# Mutating an antibody Fv against KaiB

This site on KaiB, a bacterial circadian clock protein, mixes acidic loops with basic helical side chains and small nonpolar patches. A binder must cover the nonpolar surface while replacing the hydrogen bonds that polar groups lose when water is displaced.

Target: MSRYRFTLFVAGDTARSQRAYASLRRICRERLGDEFEIELVDVVSEPEKAEAHRILTTPTVLKEHPEPRRRITGDLSDATRVMAALGMEPGWPDLLHPA

Starting Fv: VH: EVQLQESGPSLVKPSQTLSLTCSVTGDSVTKLDGSWIRKFPGNKLEYMGYIDSEGDPSYHPSLKSRISITRDTSKNQYYLQLNSVTTEDTATYYCASNFYQVWGAGTTVTVSS VL: DIVLTQSPATLSVTPGDSVSLSCRASQSDVEFFHWYQQKSHESPRLLIKYVSQLHSGIPSRFSGSGSGTDFTLSINSVETEDFGMYFCQQKLVEFTTFGGGTKLEIK

The predicted pose of the binder on its target:
Amino acid sequence: MSRYRFTLFVAGDTARSQRAYASLRRICRERLGDEFEIELVDVVSEPEKAEAHRILTTPTVLKEHPEPRRRITGDLSDATRVMAALGMEPGWPDLLHPA
Amino acid sequence: EVQLQESGPSLVKPSQTLSLTCSVTGDSVTKLDGSWIRKFPGNKLEYMGYIDSEGDPSYHPSLKSRISITRDTSKNQYYLQLNSVTTEDTATYYCASNFYQVWGAGTTVTVSS
Amino acid sequence: DIVLTQSPATLSVTPGDSVSLSCRASQSDVEFFHWYQQKSHESPRLLIKYVSQLHSGIPSRFSGSGSGTDFTLSINSVETEDFGMYFCQQKLVEFTTFGGGTKLEIK
């Protein structure tokens, strides 16, 4: 089963980093239930990962899967903004059920 | 290299205010979160609270009525103020940076008559 | 509040033994989860960060694992310098909680 996959880039173990994770996880649970994964990357600990993805500011979320890949940077507290940027907009339930 | 060092009195009398300073070198407090943690004589650790990079503090609920965490960006220091201390506040006090996940050496404070 | 429960409270071992220390969180999805060592008269020393990442300068005999509510610190072949207190720590939505600690002592 393909699951949604996200990478969250943060800088250090700060309140800002924790809020970013909490916001993303909440949005994902509300929209996707349990069908997602979030990989956490601390750019202070792993600067080469940030460079490889051209991460210039934190927090930054990448939606890695499914296609298309998406990105949002900055405050993740506005669920509507985050869902729009990541292609997760609220709307009709998934009415397309390929068998 | 970021370093933190606590300073302040080693003895405080009950009902007084405990005031501690955390001096930071190697980076600016305007970039960092500053945290205060204490270790009681039973080897129990308590997270007291923090001040974020914007200067906004947050405190453990059990201490909220008597704690203040502040900073001075020109001196690159954090401060802890704990009012109305009792012997139960005897502990080793540490400051830490959450951004770099480093701690100071700690300072032991005894609250006694 | 999140409660971290460490076990055992005390672990007595001979140098060379391999050991595991347990920490259970009262809530799941605790990604900001760290392990500290504290020896007598020293400040806490970060060992493992974000569940399983070895902190710079920490010997590779230390490792961390876990998910959900169950986390483990493993020490492969304990050395005499490893005796002391071990604390787990987590942060979630501006709350930081420490476990009660595990004392690793010589048998």

All structures and outcomes here are computed, with each mutation's effect inferred from a predicted complex rather than measured. Numbering is sequential along each chain. Binder residues are marked VH or VL, and unmarked residues belong to KaiB. Each round starts from, and is compared with, the best design so far.

## Round 1: VL H34D/K91N

VL His34 hydrogen-bonds to Asp13. VL Lys91 salt-bridges that residue, bonds to its backbone and packs against Gln18. Predicted binding is greatly reduced, and no reliable pose emerges. Placing an acid beside Asp13 while removing its positive partner is plausibly repulsive, though the two effects cannot be separated.

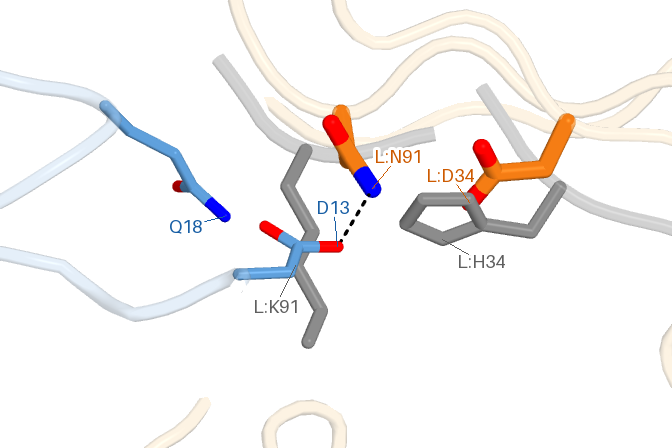
VL H34D/K91N near Asp13 and Gln18, with old side chains gray, new ones orange and target residues blue. Here and below, any dashes link polar atoms that lie close in one sampled model; only those that persist from model to model count as bonds in the text.

## Round 2: VH D33R/VL K91F

VH Asp33 lies against Thr14 and hydrogen-bonds to the Ala15 backbone, while VL Lys91 pairs with Asp13. The double mutant ranks worse. The pose shifts, with arginine bonding to Gln18 and phenylalanine packing against it. Losing polar anchors on the Asp13 loop probably contributes.

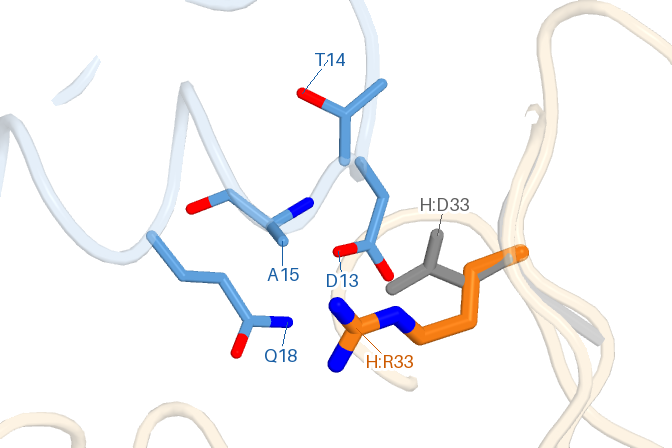
VH D33R with Asp13, Thr14, Ala15 and Gln18, the old binder overlaid on the new pose.

## Round 3: VH N98I

VH Asn98, in CDR-H3, touches Thr14 and makes a backbone-to-backbone hydrogen bond with Asp13. Predicted affinity is far lower, and the complex cannot be modelled confidently. Isoleucine has the same backbone groups, so its branched, nonpolar side chain may crowd or distort the loop.

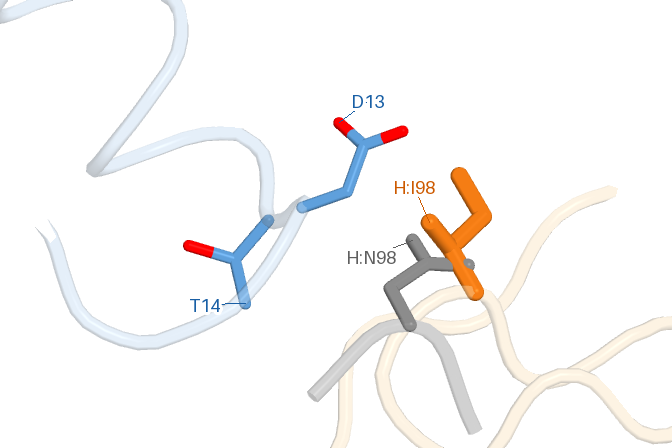
VH N98I beside Asp13 and Thr14.

## Round 4: VH D52L/VL D29P

VH Asp52 has no consistent target contact, whereas VL Asp29 in CDR-L1 salt-bridges Arg25 and Arg29. Predicted binding is much weaker. Leucine only grazes Ala15, proline makes no lasting contact, and VL Lys49 loses its bond to Ser45. The missing salt bridges are a likely, though unisolated, cause.

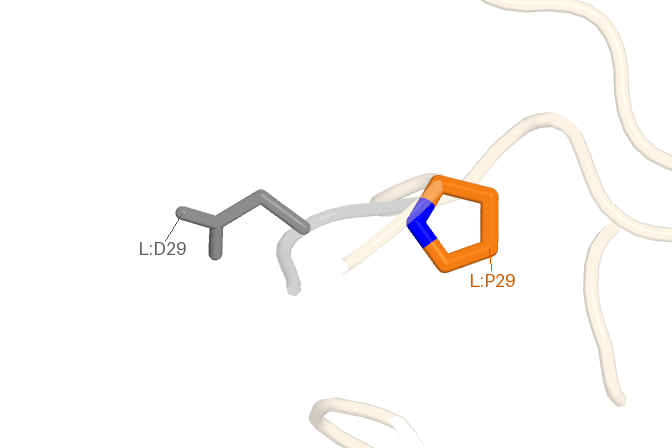
VL D29P, with the old binder overlaid on the new pose and no target residue close enough to draw.

## Round 5: VL Q53K

VL Gln53, in CDR-L2, only brushes Ser45 and Glu46. Predicted binding is improved, and the mutation is carried forward. Lysine salt-bridges Glu46 and hydrogen-bonds to the Leu40 backbone. These gains apparently outweigh the nearby like charge of KaiB's Lys49.

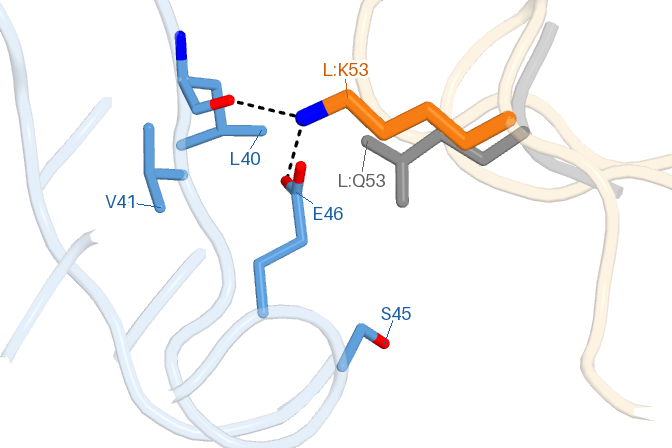
VL Q53K among Leu40, Val41, Ser45 and Glu46.

## Round 6: VL F32Q

VL Phe32, in CDR-L1, packs against Asp13, Ser17, Gln18, Tyr21 and Leu40. The mutant is expected to be a much weaker binder. Glutamine merely skims Asp13, Gln18 and Tyr21, and neighbouring packing loosens. A flexible amide seems unable to replace the ring's broad, flat surface.

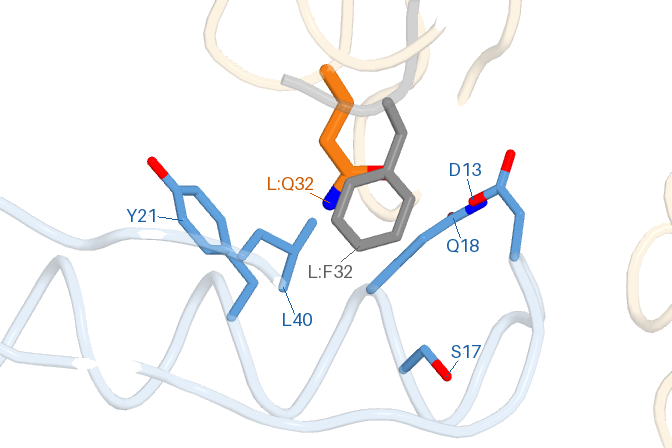
VL F32Q with Asp13, Ser17, Gln18, Tyr21 and Leu40.

## Round 7: VH F99K/VL E31P

VH Phe99 covers Ala11, Thr14 and Val44, and VL Glu31 rests on Tyr21. Predicted affinity is higher, so both mutations stay. Lysine keeps the Ala11 and Val44 contacts, proline still meets Tyr21, and VL Asp29 gains a hydrogen bond to Tyr21. Proline may stiffen CDR-L1 usefully, but the credit could belong to either mutation.

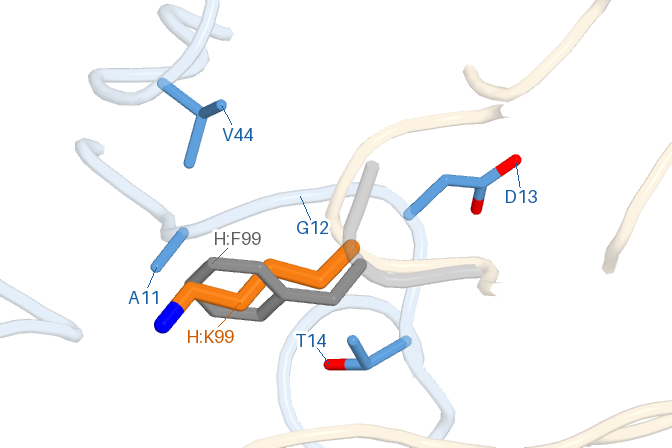
VH F99K near Ala11, Asp13, Thr14 and Val44.

## Round 8: VH D33S

VH Asp33, in CDR-H1, packs on Thr14 and accepts a hydrogen bond from the Ala15 backbone. With serine, predicted binding is reduced. The shorter side chain hardly reaches Thr14, and VL Asp29 loses packing on Tyr21 and Arg25. Aspartate probably helps hold the whole Fv in position.

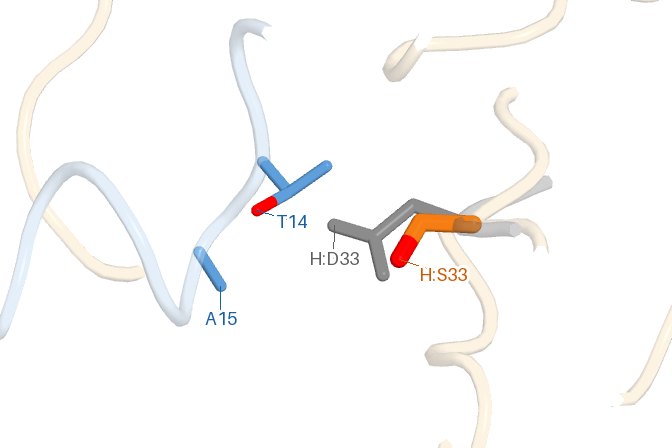
VH D33S beside Thr14 and Ala15.

## Round 9: VH L32G/VL K53Q

VH Leu32 makes no regular contact, while VL Lys53 engages Glu46 and the Leu40 backbone. Predicted binding is essentially unchanged, and neither mutation is kept. Glycine stays clear of KaiB, and glutamine touches it only lightly. The contacts do not explain why losing the salt bridge costs nothing apparent here.

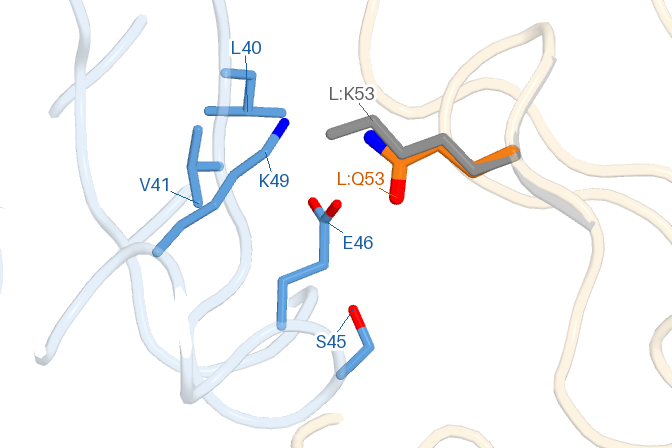
VL K53Q near Leu40, Ser45, Glu46 and KaiB's Lys49.

## Round 10: VH G34W/E54D

Neither VH Gly34 nor VH Glu54 consistently touches KaiB. The pair ranks about the same and is set aside. The replacements also stay off the target. VH Leu32 gains packing on Ala11 and Thr14 as CDR-H3 loses some, suggesting an even exchange.

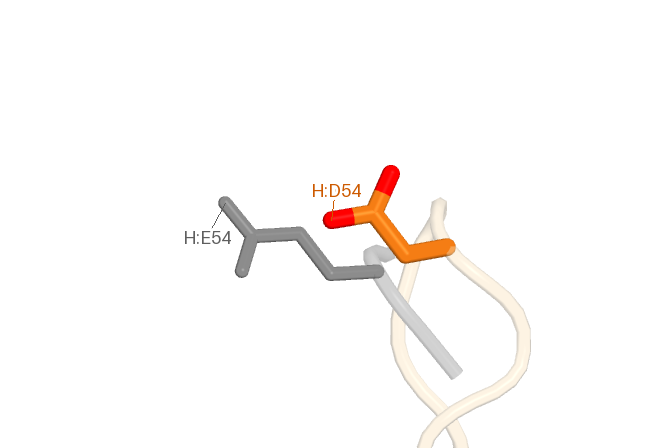
VH E54D, with no target residue close enough to draw.

## Round 11: VH K99Y/VL K91S

VH Lys99 lies on Ala11 and Val44, and VL Lys91 in CDR-L3 salt-bridges Asp13. Predicted binding is stronger, making this the best design so far. Tyrosine restores the Thr14 contact, while serine hydrogen-bonds to Asp13 and packs against Gln18. Neither is tested alone, but a small neutral donor appears able to stand in for the salt bridge.

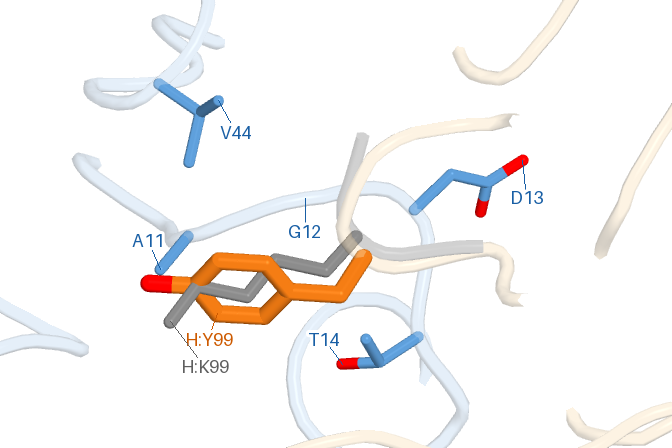
VH K99Y with Ala11, Asp13, Thr14 and Val44.

## Round 12: VL F32I/S91N

VL Phe32 spans the surface from Asp13 to Leu40, and VL Ser91 bonds to Asp13. This variant ranks far worse. Both replacements just graze Gln18, and hydrogen bonds from VL Asp29, VL Tyr50 and VL Val93 disappear. Alongside round 6, this suggests that VL position 32 needs the ring's shape, although asparagine may share the blame.

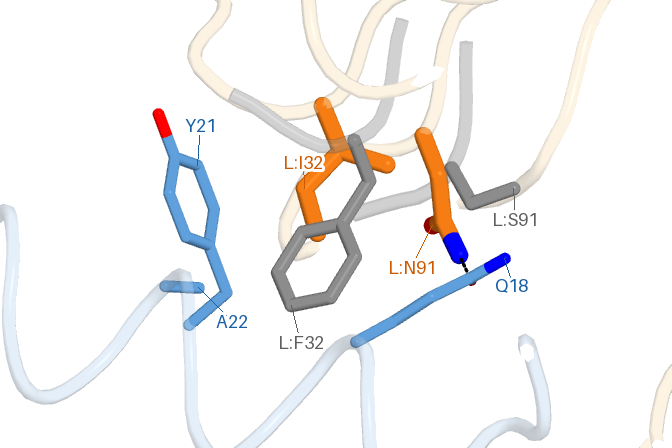
VL F32I/S91N near Gln18, Tyr21 and Ala22, the old binder overlaid on the new pose.

## Round 13: VL H34W/Y50L

VL His34 bonds to Asp13. VL Tyr50, in CDR-L2, hydrogen-bonds to Asp42 and the Asp13 backbone and packs on Leu40 and Asp42. Predicted affinity is much lower. Tryptophan still bonds to Asp13, but leucine retains only the Leu40 contact. The lost hydroxyl probably matters, and tryptophan's bulk may disturb neighbouring packing.

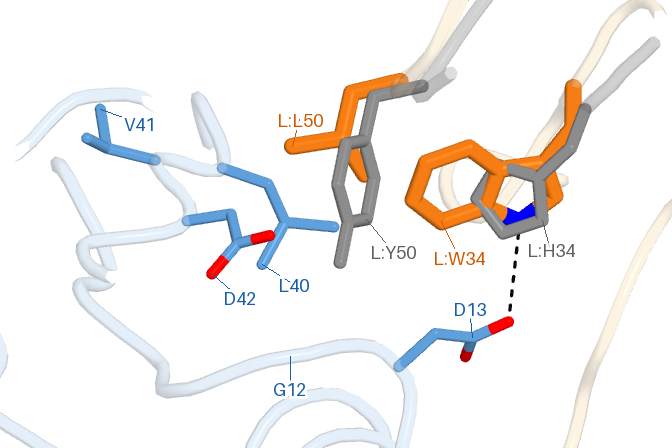
VL H34W/Y50L around Asp13, Leu40 and Asp42.

## Round 14: VL K53Q/L92P

VL Lys53 pairs with Glu46, while VL Leu92 scarcely touches Gln18. Predicted binding is weaker. Both replacements make only marginal contacts, and VL Ser91 stops packing on Gln18. Since VL K53Q is tolerated in round 9, proline's constraint on CDR-L3 may contribute alongside the lost salt bridge.

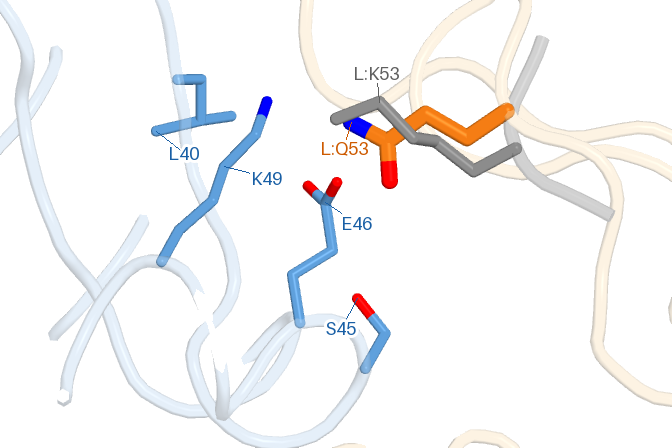
VL K53Q with Leu40, Ser45, Glu46 and KaiB's Lys49.

## Round 15: VH N98S/VL V93I

VH Asn98 and VL Val93 hydrogen-bond through their backbones to Asp13 and Gln18, respectively. Predicted affinity holds about level, and the pair is not adopted. Serine preserves the Asp13 bond, while isoleucine only brushes Gln18 and Ala22. Compared with round 3, this suggests that VH position 98 suits small polar side chains.

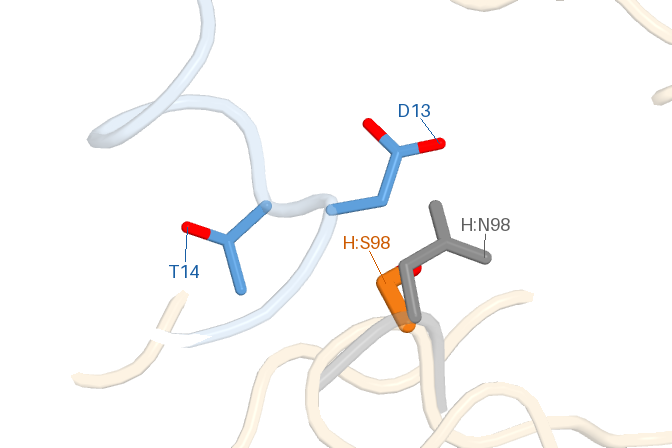
VH N98S beside Asp13 and Thr14.

## Round 16: VL Y50L/S91V

VL Tyr50 links the Asp13 backbone to Asp42, and VL Ser91 donates a hydrogen bond to Asp13. The result is expected to be a weaker binder. Leucine packs on Leu40 and valine on Asp13 and Gln18, but neither side chain can hydrogen-bond. New bonds from VH Gln101 to Asp13 and VL Lys49 to Asp42 seem not to compensate fully.

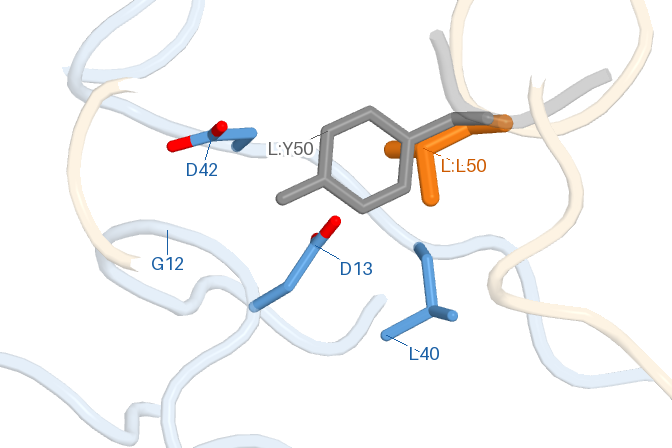
VL Y50L near Gly12, Asp13, Leu40 and Asp42.

## The best design

The round 11 design is the best overall, with a confidently modelled interface and far stronger predicted binding than the start. Its net mutations are VH F99Y and VL E31P/Q53K/K91S.

Final Fv: VH: EVQLQESGPSLVKPSQTLSLTCSVTGDSVTKLDGSWIRKFPGNKLEYMGYIDSEGDPSYHPSLKSRISITRDTSKNQYYLQLNSVTTEDTATYYCASNYYQVWGAGTTVTVSS VL: DIVLTQSPATLSVTPGDSVSLSCRASQSDVPFFHWYQQKSHESPRLLIKYVSKLHSGIPSRFSGSGSGTDFTLSINSVETEDFGMYFCQQSLVEFTTFGGGTKLEIK

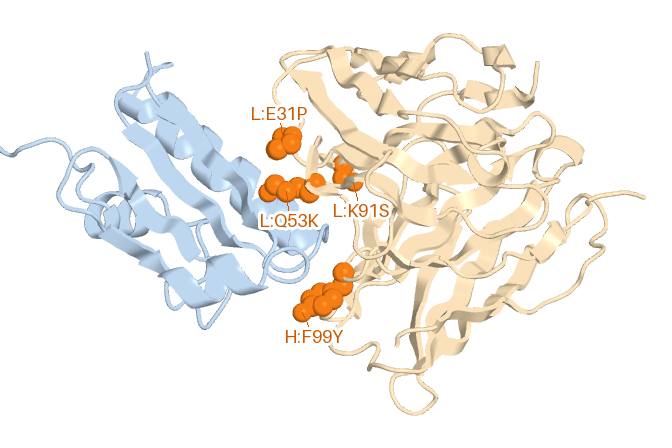
The final complex, with KaiB pale blue, the Fv pale orange and side chains that differ from the start as orange spheres.

## What KaiB wants from a binder

The predictions favor surrounding Asp13 with hydrogen-bond donors: VL His34, VL Ser91, VL Tyr50, which also reaches Asp42, and the backbone of a small polar residue at VH position 98. Single mutations support the aromatic VL Phe32 between Tyr21 and Leu40, and VH Asp33 beside Thr14.

Evidence from paired mutations points to tyrosine at VH position 99 over Ala11, Thr14 and Val44, and proline at VL position 31 against Tyr21. At the edges, complementary charges are favored, with VL Asp29 facing Arg25 and VL Lys53 facing Glu46, though the lysine's benefit varies with context.

The predictions argue against removing the ring at VL position 32, putting isoleucine at VH position 98, or replacing VH Asp33 with serine. Less directly, they disfavor an acid beside Asp13 and nonpolar replacements for the side chains that bond to Asp13 and Asp42.